# Antibody variants against a DUF2794 domain-containing protein

The target was a DUF2794 domain-containing protein, possibly a single domain of it.

Target sequence: MNMSPPSPFSAGQAPTQVAFDRREMAVILGLYGRMVAAGEWRDYGISMLSDMAVFSVFRRTAEHPLYRIEKRPRLRNRQGMYAVVGMDGQVLKRGQDLTSVLRVLERKLIRVVRPD

Starting antibody Fv: VH: QVQLVESGGGVVQPGRSLRLSCAASGFTFSSYAMHWVRQAPGKGLEWVAVILSDGNASYSVDSVKGRFTISRDNSKNTLFLQMNSLRAEDTAVYYCAKNKGPRSFRGAMDVWGQGTTVTVSS VL: QSVLTQPPSVSAAPGQKVTISCSGSSSNLRYFAASWYQQLPGTAPKLLIYDNNKRPSGIPDRFSGSKSGTSTTLGITGLQTGDEADYYCGTLDVSLVAIVFGGGTKLTVL

Structure prediction before any mutation:
């Protein structure tokens, strides 16, 4: 954006970029905080694109993402607009309910923090 | 030397608009999230907004949502705050602040500007 | 009505030690790192402590930080008259999706 404010929309116009809303961000950051406290995750990044929003999770700041949490509104009437994607690009879980989709990562938290 | 310099403050009537600017130097601006923090006279610090490094995501405190827009121009190393529909309670010194770590906004703010004063009064 | 609660003021004599407390909740300090800022009169805030207990370059080791549960504490030893300032804690709050600060603590060096 060179000379004008970026495009937060005035009333009556649709945004050109997909975003996580406040409730979605609270759910994602809640999981993120627990995973950081467990020592699994170190950093995150957020990208908001024309067709999706992405919350990327990193074990280290300079590495490729460990996981991506994606929101793709075009899929809301199909297999679901939320997904967790692994390092290799594999979709680990997709669905309509963000909390349910994120359980695939919460199961990894339970396994990591249990001693046996 | 990492430096942030705010400008654009002034005295305005309620309902009017101002645009604040923050010129950044001494670091790779495009690698870091940037914040606005304000401080009303005699009061504490209040976080206002953050914009992520690529400019594609931003978040703000509820009291300014719909009225204030944070933006950045990475080619000019400049952060902005567009403030519309100003109210008396927006009267404050506005600080620009650099996020310490890259990419995210969970960390501390390690470099602050000296602030620019916005006064909203009749 | 700060999300993070600090005492409004503390005081101690030069050379002494003081601590400043900051209480949060499970939506912030339980899981997210604390930071501390010093604001000298008429100046911008300055980062003193990040990641609960780390000092940026140039901050002397008489400033220290800790976090336990939902609370964080700033410690200052060897107090100097130049330490008179307002001190703020800060962190991420997940419910608000916002950075939050404490209300500030005025330190007086008597």
């Amino acid at each position: 954006m060179n000379m004008s404010p970026p495009s937060p929309f005035s009333a009556g116009q649709a945004p050109t970029q997909v975003a996580f809303d406040r409730r979605e961000m609270a759910v994602i950051l809640g999981l993120y905080g627990r995973m950081v406290a467990a020592g699994e995750w170190r950093d995150y990044g957020i990208s908001m694109l024309s067709d999706m929003a992405v919350f990327s999770v990193f074990r280290r700041t300079a590495e490729h993402p460990l996981y991506r949490i994606e929101k793709r509104p075009r899929l809301r009437n199909r297999q679901g607009m939320y997904a967790v994607v692994g390092m290799d690009g594999q979709v680990l879980k997709r669905g309509q309910d963000l909390t349910s989709v994120l359980r695939v990562l919460e199961r990894k938290l339970i396994r990591v923090v249990r001693p046996d | 030397q990492v430096q942030l310099v705010e400008s654009g403050g002034g005295v305005v009537q309620p309902g009017r608009s101002l645009r604040l600017s923050c010129a950044a130097s001494g670091f790779t601006f495009s690698s870091y999230a940037m914040h606005w923090v304000r401080q009303a006279p005699g009061k504490g610090l209040e976080w206002v907004a953050v914009i992520l490094s690529d400019g594609n995501a931003s978040y703000s405190v509820d009291s300014v949502k719909g009225r204030f827009t944070i933006s950045r121009d990475n080619s000019k190393n400049t952060l902005f705050l567009q403030m519309n529909s100003l109210r008396a309670e927006d009267t404050a010194v506005y600080y620009c602040a650099k996020n310490k770590g890259p990419r995210s906004f969970r960390g501390a703010m390690d470099v602050w500007g000296q602030g620019t004063t916005v006064t909203v009064s009749s | 009505q700060s999300v993070l609660t600090q005492p409004p003021s503390v005081s101690a004599a030069p050379g002494q030690k003081v601590t400043i407390s900051c209480s949060g909740s499970s939506s912030n300090l339980r899981y997210f790192a604390a930071s501390w800022y010093q604001q000298l009169p008429g100046t911008a805030p300055k980062l003193l402590i990040y990641d609960n207990n780390k000092r940026p370059s140039g901050i002397p080791d008489r400033f220290s930080g800790s976090k336990s549960g939902t609370s964080t504490t700033l410690g200052i030893t060897g107090l100097q008259t130049g330490d008179e300032a307002d001190y703020y804690c800060g962190t991420l709050d997940v419910s608000l999706v916002a950075i939050v600060f404490g209300g500030g603590t005025k330190l007086t060096v008597l």

The site on the target combined a helical face, from Arg22 to Ala37, with strand residues Asp43 to Ile46, Met48 and Phe58, and loop residues Gln17 and Phe20. Numbering is sequential along each chain and follows no antibody scheme. All structures and binding outcomes here were computed, not measured.

## Design 1

Heavy-chain p.Arg103Gln and p.Ser104Arg altered CDR-H3. Arg103 had formed a salt bridge with target Asp43 and touched Phe58 and Thr61, while Ser104 had hydrogen-bonded to target Asp43 and rested on Tyr44.

The design was inferior to the start by the score. It could not be placed reliably on the target, but disturbing these polar partners of Asp43 was a plausible cost.

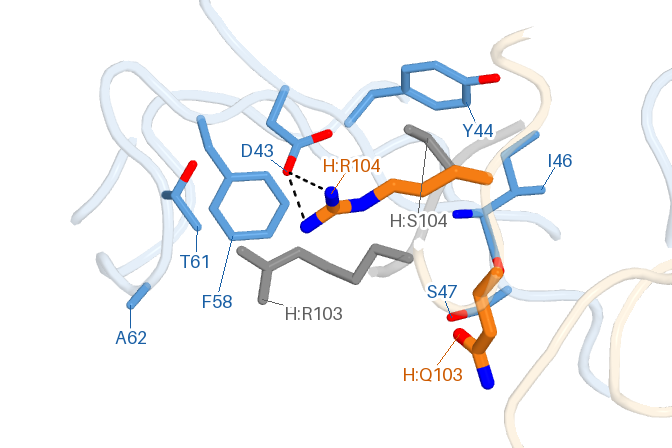
Heavy-chain p.Arg103Gln and p.Ser104Arg, old side chains gray and new ones orange, with target Asp43, Tyr44 and Phe58 in blue. Throughout, dashed lines are the polar contacts of just the one model drawn; the text goes by what most predictions agree on, which may be fewer bonds.

## Design 2

Heavy-chain p.Ala57Met and light-chain p.Val97Met lengthened two compact side chains. Ala57 had touched target Met48, and Val97 had sat against Arg22, Met25 and Ala26 of the target helix.

The pair was predicted to weaken binding greatly, and no trustworthy pose emerged. Methionine may have crowded the helix, although neither replacement was tested alone.

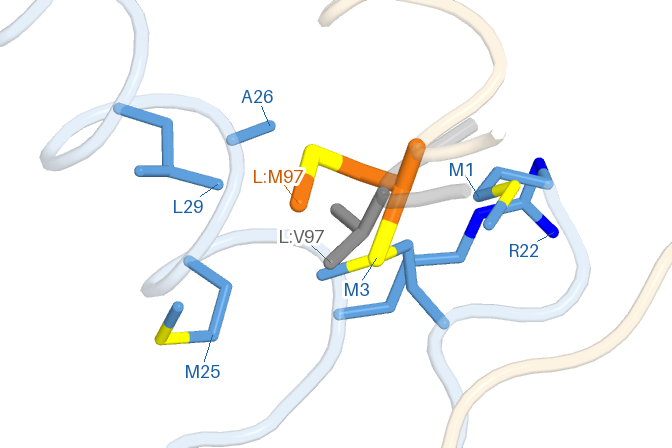
Light-chain p.Val97Met with target Arg22, Met25 and Ala26.

## Design 3

Heavy-chain p.Ala57Leu and p.Arg103Pro replaced the alanine beside target Met48 and the arginine paired with target Asp43.

The predicted effect was negative. The new contacts were uncertain, but proline cannot form a salt bridge and restricts the backbone, either of which could have mattered.

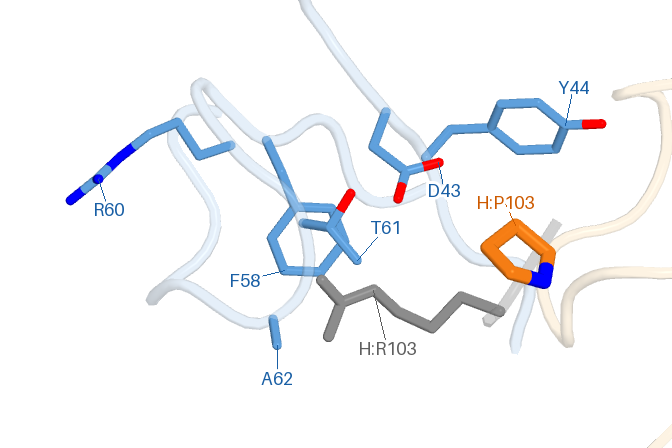
Heavy-chain p.Arg103Pro with target Asp43, Phe58 and Thr61.

## Design 4

Heavy-chain p.Arg103Leu, again at the partner of target Asp43, came with light-chain p.Tyr31Leu. That CDR-L1 tyrosine had lain across target Gly33, Arg34 and Ala37.

These replacements were predicted to diminish binding, and the geometry was unresolved. Leucine probably supplied neither the charge suited to Asp43 nor a flat ring to cover the helix at Gly33.

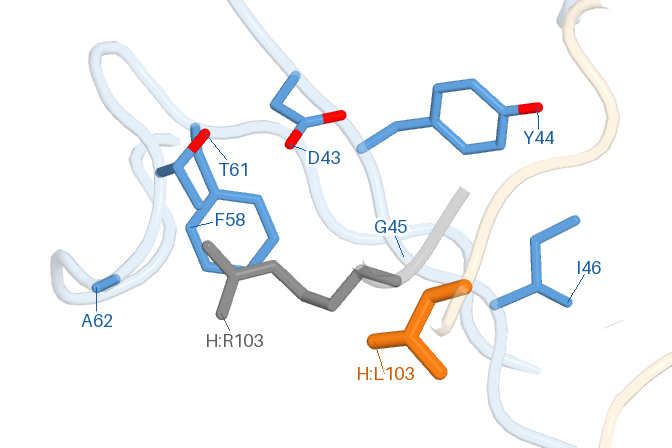
Heavy-chain p.Arg103Leu with target Asp43, Tyr44 and Phe58.

## Design 5

Heavy-chain p.Tyr59Phe removed the hydroxyl from a CDR-H2 ring that had packed against target Met25, Ile46 and Met48. Light-chain p.Leu96Gly removed a CDR-L3 side chain that had only grazed target Arg22.

The combination was predicted to be severely damaging. Without a dependable pose the cause stayed open: the hydroxyl may have mattered, or glycine may have loosened CDR-L3.

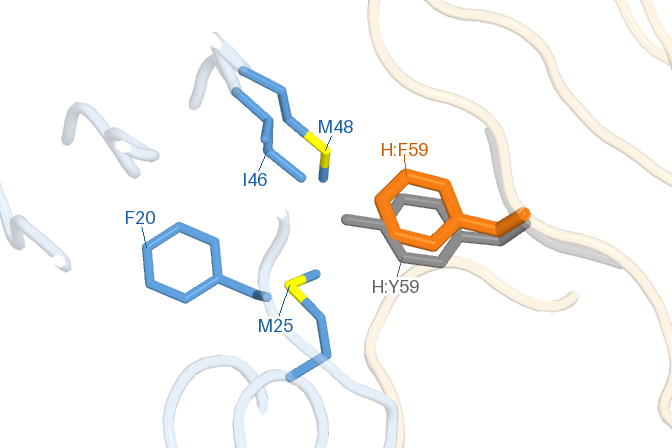
Heavy-chain p.Tyr59Phe, overlaid on the earlier pose, with target Phe20, Met25, Ile46 and Met48.

## Design 6

Heavy-chain p.Arg103Tyr and p.Phe105Met changed the CDR-H3 residues that had paired with target Asp43 and leaned on target Tyr44, respectively.

By the score, this design was far inferior to the start. Its interface could not be modelled with confidence, though the missing positive charge was again a reasonable suspect.

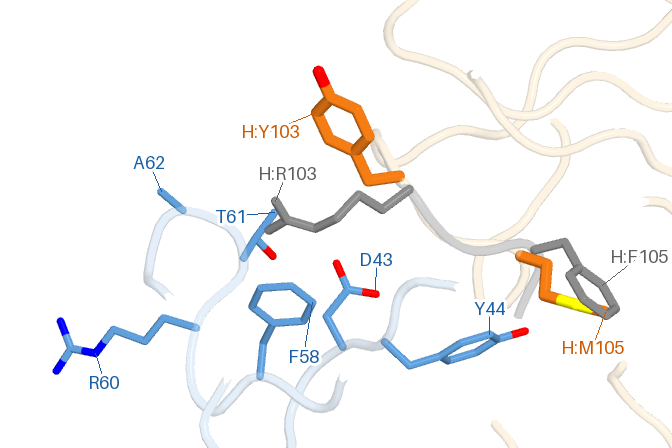
Heavy-chain p.Arg103Tyr and p.Phe105Met, overlaid on the earlier pose, with target Asp43, Tyr44 and Phe58.

## Design 7

Heavy-chain p.Phe105Trp enlarged the ring beside target Tyr44. Light-chain p.Tyr31Asp replaced the ring covering target Gly33, Arg34 and Ala37.

Together they were predicted to weaken binding. No reliable structure showed whether aspartate reached Arg34, and any attraction may have been outweighed by lost packing or an awkward tryptophan.

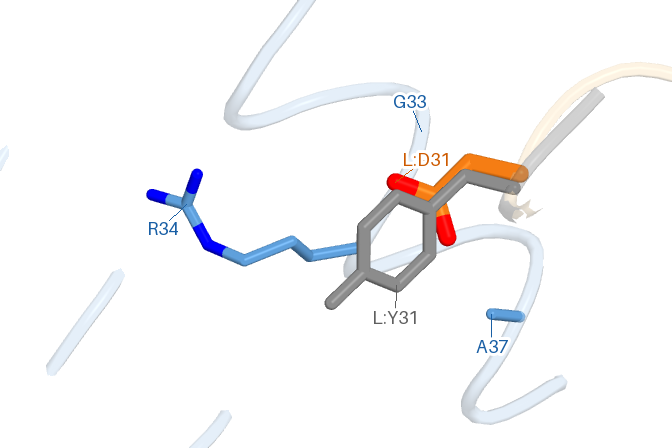
Light-chain p.Tyr31Asp with target Gly33, Arg34 and Ala37.

## Design 8

Heavy-chain p.Ala57Ser added a hydroxyl where alanine had met target Met48, and heavy-chain p.Phe105Met replaced the ring against target Tyr44.

The predicted effect was negative, with the pose left in doubt. Serine may have suited its nonpolar neighbor poorly, or flexible methionine may have packed less firmly.

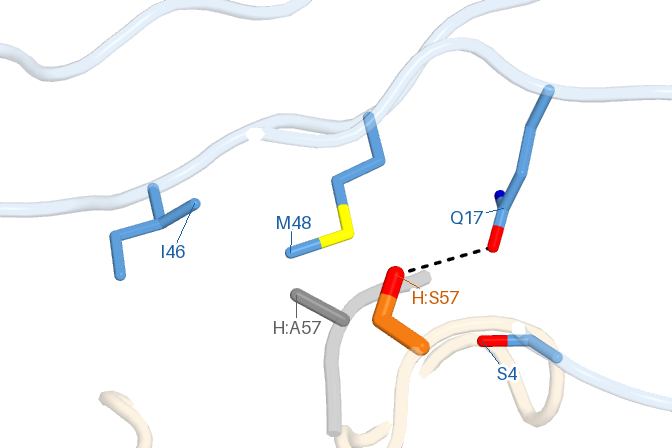
Heavy-chain p.Ala57Ser with target Gln17, Ile46 and Met48.

## Design 9

Heavy-chain p.Ala57Tyr accompanied light-chain p.Phe32His. The alanine had contacted target Met48, and the phenylalanine target Tyr32 and Gly33.

The pair was predicted to be tolerated without gain, so the start remained the best design so far. In a shifted pose, the tyrosine reached target Pro5, Ile46 and Met48, while the histidine only brushed target Leu29 and Gly33. Heavy-chain Arg106 lost its hydrogen bond to target Tyr32 and its salt bridge to Asp43, perhaps offsetting the added packing.

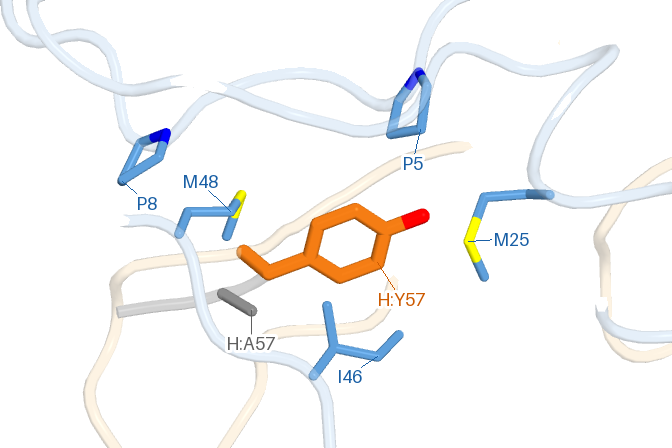
Heavy-chain p.Ala57Tyr with target Pro5, Ile46 and Met48.

## Design 10

Heavy-chain p.Asn56Val was combined with light-chain p.Leu96Gly. Asn56 had touched target Gln17 and Met48, whereas Leu96 had scarcely reached target Arg22.

The replacements were predicted to diminish binding sharply and gave no credible pose. Both designs carrying p.Leu96Gly fared very poorly, suggesting, without isolating the effect, that this leucine supported its loop.

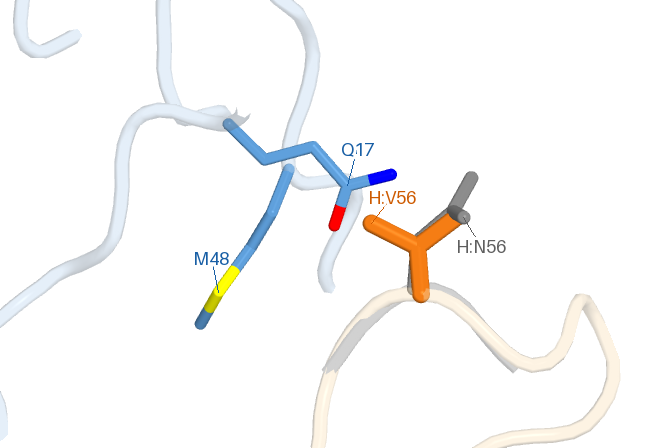
Heavy-chain p.Asn56Val, overlaid on the earlier pose, with target Gln17 and Met48.

## Design 11

Heavy-chain p.Ala57Gly and p.Arg106Phe were made together. Ala57 had touched target Met48. Arg106 had formed a salt bridge with target Asp43, hydrogen-bonded to Tyr32 and the Arg42 backbone, and packed against Tyr44.

The pair was predicted to boost binding greatly, and this became the best design so far. The pose shifted: Phe106 packed against target Leu29 and made a backbone hydrogen bond to Tyr44, while Gly57 hardly touched target Met48. Heavy-chain Leu52, Tyr59 and Phe105 gained contacts with target Met48, the Phe20 backbone and Met25, respectively. Losses included the hydrogen bond from heavy-chain Ser104 to target Asp43.

Nonpolar packing and backbone bonding may have been worth more than the arginine's polar network, since burying a charge means stripping away its water. Neither replacement could be credited alone.

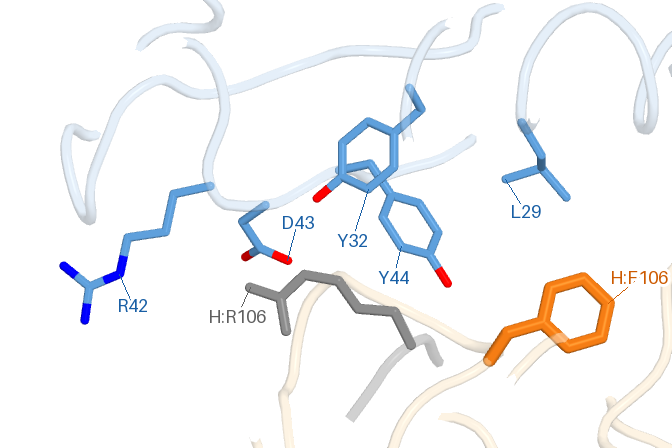
Heavy-chain p.Arg106Phe with target Leu29, Tyr32, Asp43 and Tyr44.

## Design 12

Heavy-chain p.Gly57Met and light-chain p.Tyr31Thr were added to design 11. The glycine had skimmed target Met48, and the tyrosine had still covered target Gly33, Arg34 and Ala37.

The result was far inferior by the score, and its contacts could not be established. Threonine, like leucine and aspartate earlier, may have been a poor substitute for the broad ring.

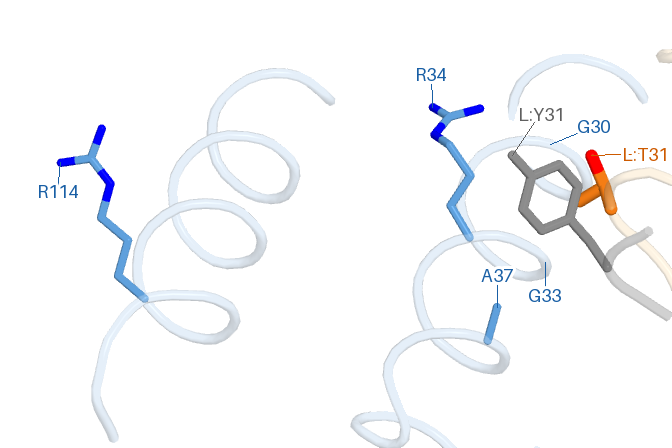
Light-chain p.Tyr31Thr with target Gly33, Arg34 and Ala37.

## Design 13

Heavy-chain p.Tyr59Lys and p.Arg103Trp also built on design 11. Tyr59 had hydrogen-bonded to the target's Phe20 backbone and packed against Met25 and Met48. Arg103 had engaged target Asp43, Phe58 and the Ala62 backbone.

The predicted effect was strongly negative. No convincing pose was obtained, but placing a charge beside methionines while removing a salt bridge offered a likely explanation.

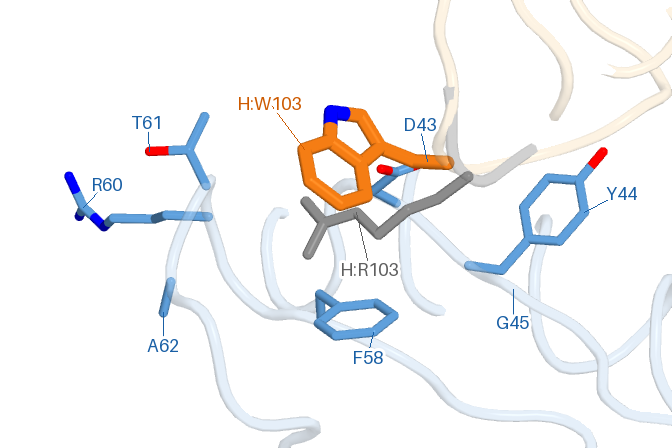
Heavy-chain p.Arg103Trp, overlaid on the earlier pose, with target Asp43, Phe58 and Ala62.

## Design 14

Heavy-chain p.Phe105Ile was paired with light-chain p.Phe32His. Phe105 had packed against target Met25, Tyr44 and Ile46, with a backbone hydrogen bond to Tyr44. Phe32 had rested on target Leu29 and Gly33.

The combination was predicted to be advantageous and succeeded design 11 as the best design so far. As the pose shifted, Ile105 kept the backbone bond and the contact with target Ile46. His32 only grazed the target helix, and light-chain Val94 left target Ala26. These contacts did not explain the gain, although β-branched isoleucine may have favored an extended backbone alongside the target strand.

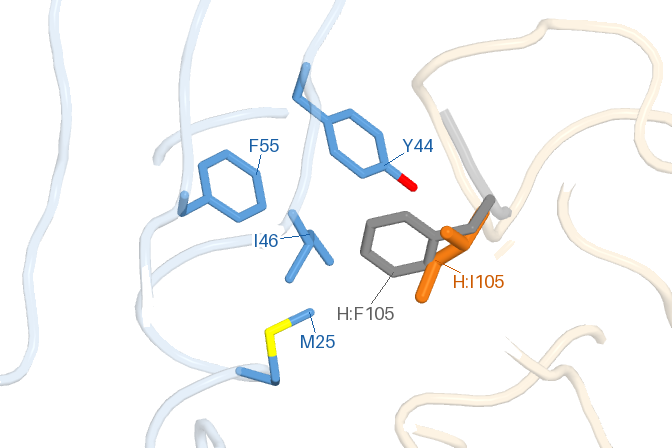
Heavy-chain p.Phe105Ile with target Met25, Tyr44 and Ile46.

## Design 15

Heavy-chain p.Asn56Gly and light-chain p.His32Met were introduced into design 14. Asn56 had packed against target Gln17, and His32 had lightly touched target Leu29 and Gly33.

The predicted effect was neutral, and neither was kept. Met32 settled against target Gly33, while Gly56 made only faint contact with target Gln17 and Met48, so a small gain and loss may have cancelled.

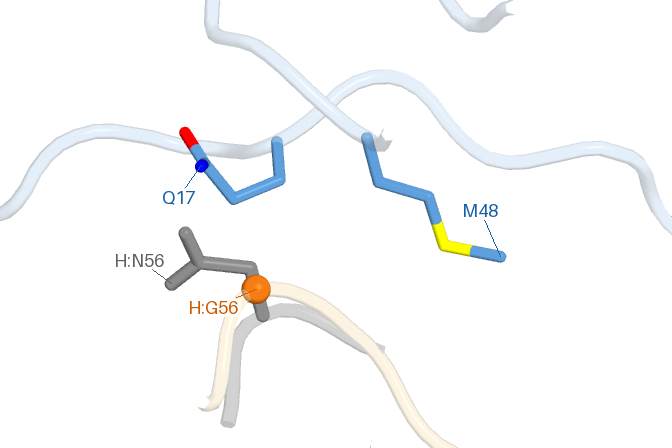
Heavy-chain p.Asn56Gly with target Gln17 and Met48.

## Design 16

Heavy-chain p.Ser58Tyr in CDR-H2 and light-chain p.Lys54Asp in CDR-L2 changed residues that had lacked any persistent contact with the target.

They were predicted to be tolerated without benefit and were not carried forward. The tyrosine reached target Ser4, probably too peripheral to matter, and the aspartate found no stable partner on the target.

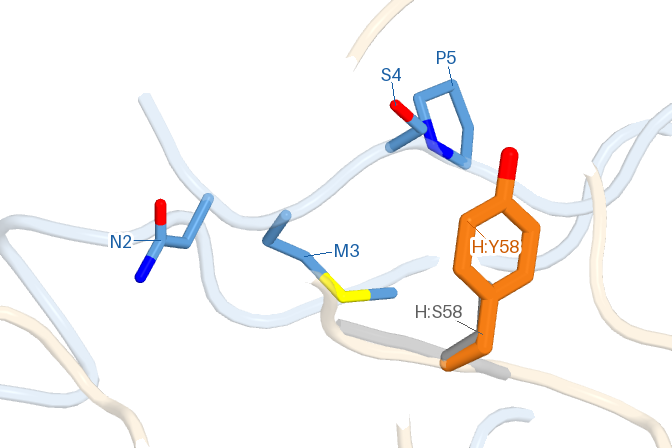
Heavy-chain p.Ser58Tyr with target Met3, Ser4 and Pro5.

## What the predictions favor

Design 14 was the overall best, far superior to the start by the score and with a confidently modelled interface. It carried heavy-chain p.Ala57Gly, p.Phe105Ile and p.Arg106Phe, plus light-chain p.Phe32His.

Its sequence: VH: QVQLVESGGGVVQPGRSLRLSCAASGFTFSSYAMHWVRQAPGKGLEWVAVILSDGNGSYSVDSVKGRFTISRDNSKNTLFLQMNSLRAEDTAVYYCAKNKGPRSIFGAMDVWGQGTTVTVSS VL: QSVLTQPPSVSAAPGQKVTISCSGSSSNLRYHAASWYQQLPGTAPKLLIYDNNKRPSGIPDRFSGSKSGTSTTLGITGLQTGDEADYYCGTLDVSLVAIVFGGGTKLTVL

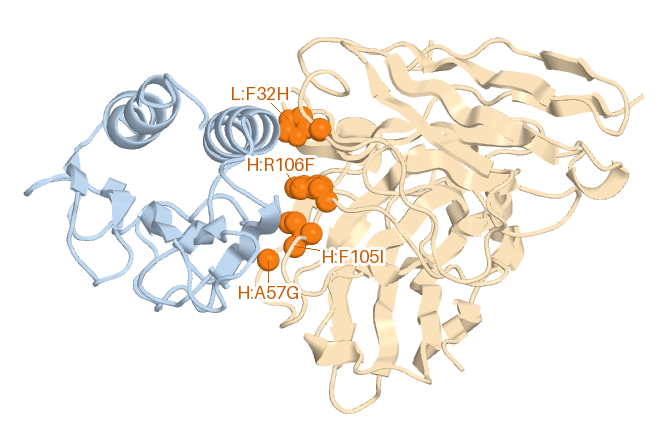
The whole final complex, target pale blue and antibody pale orange, with side chains that differ from the start as orange spheres.

Along the target strand, the predictions favored heavy-chain Arg103 paired with Asp43, followed by heavy-chain Ser104, Ile105 and Phe106 bonding through their backbones to target Tyr44. The nonpolar side chains at 105 and 106 met target Ile46 and Leu29. Heavy-chain Leu52 and Tyr59 covered the target's patch of Met25, Ile46 and Met48, and heavy-chain Asp62 paired with target Arg22.

Along the helix, they favored a ring at light-chain 31 over target Gly33, and aliphatic light-chain Leu92, Val94 and Val97 around target Ala26 and Leu29. Heavy-chain 56 and 58 and light-chain 32 appeared more permissive. Heavy-chain 57 followed no simple size rule, since glycine was retained but tyrosine was tolerated.

The predictions argued against replacing heavy-chain Arg103 or Tyr59, removing light-chain Tyr31, or putting glycine at light-chain 96 or methionine at 97. Because replacements always came in pairs, each of these single-position preferences remained an inference.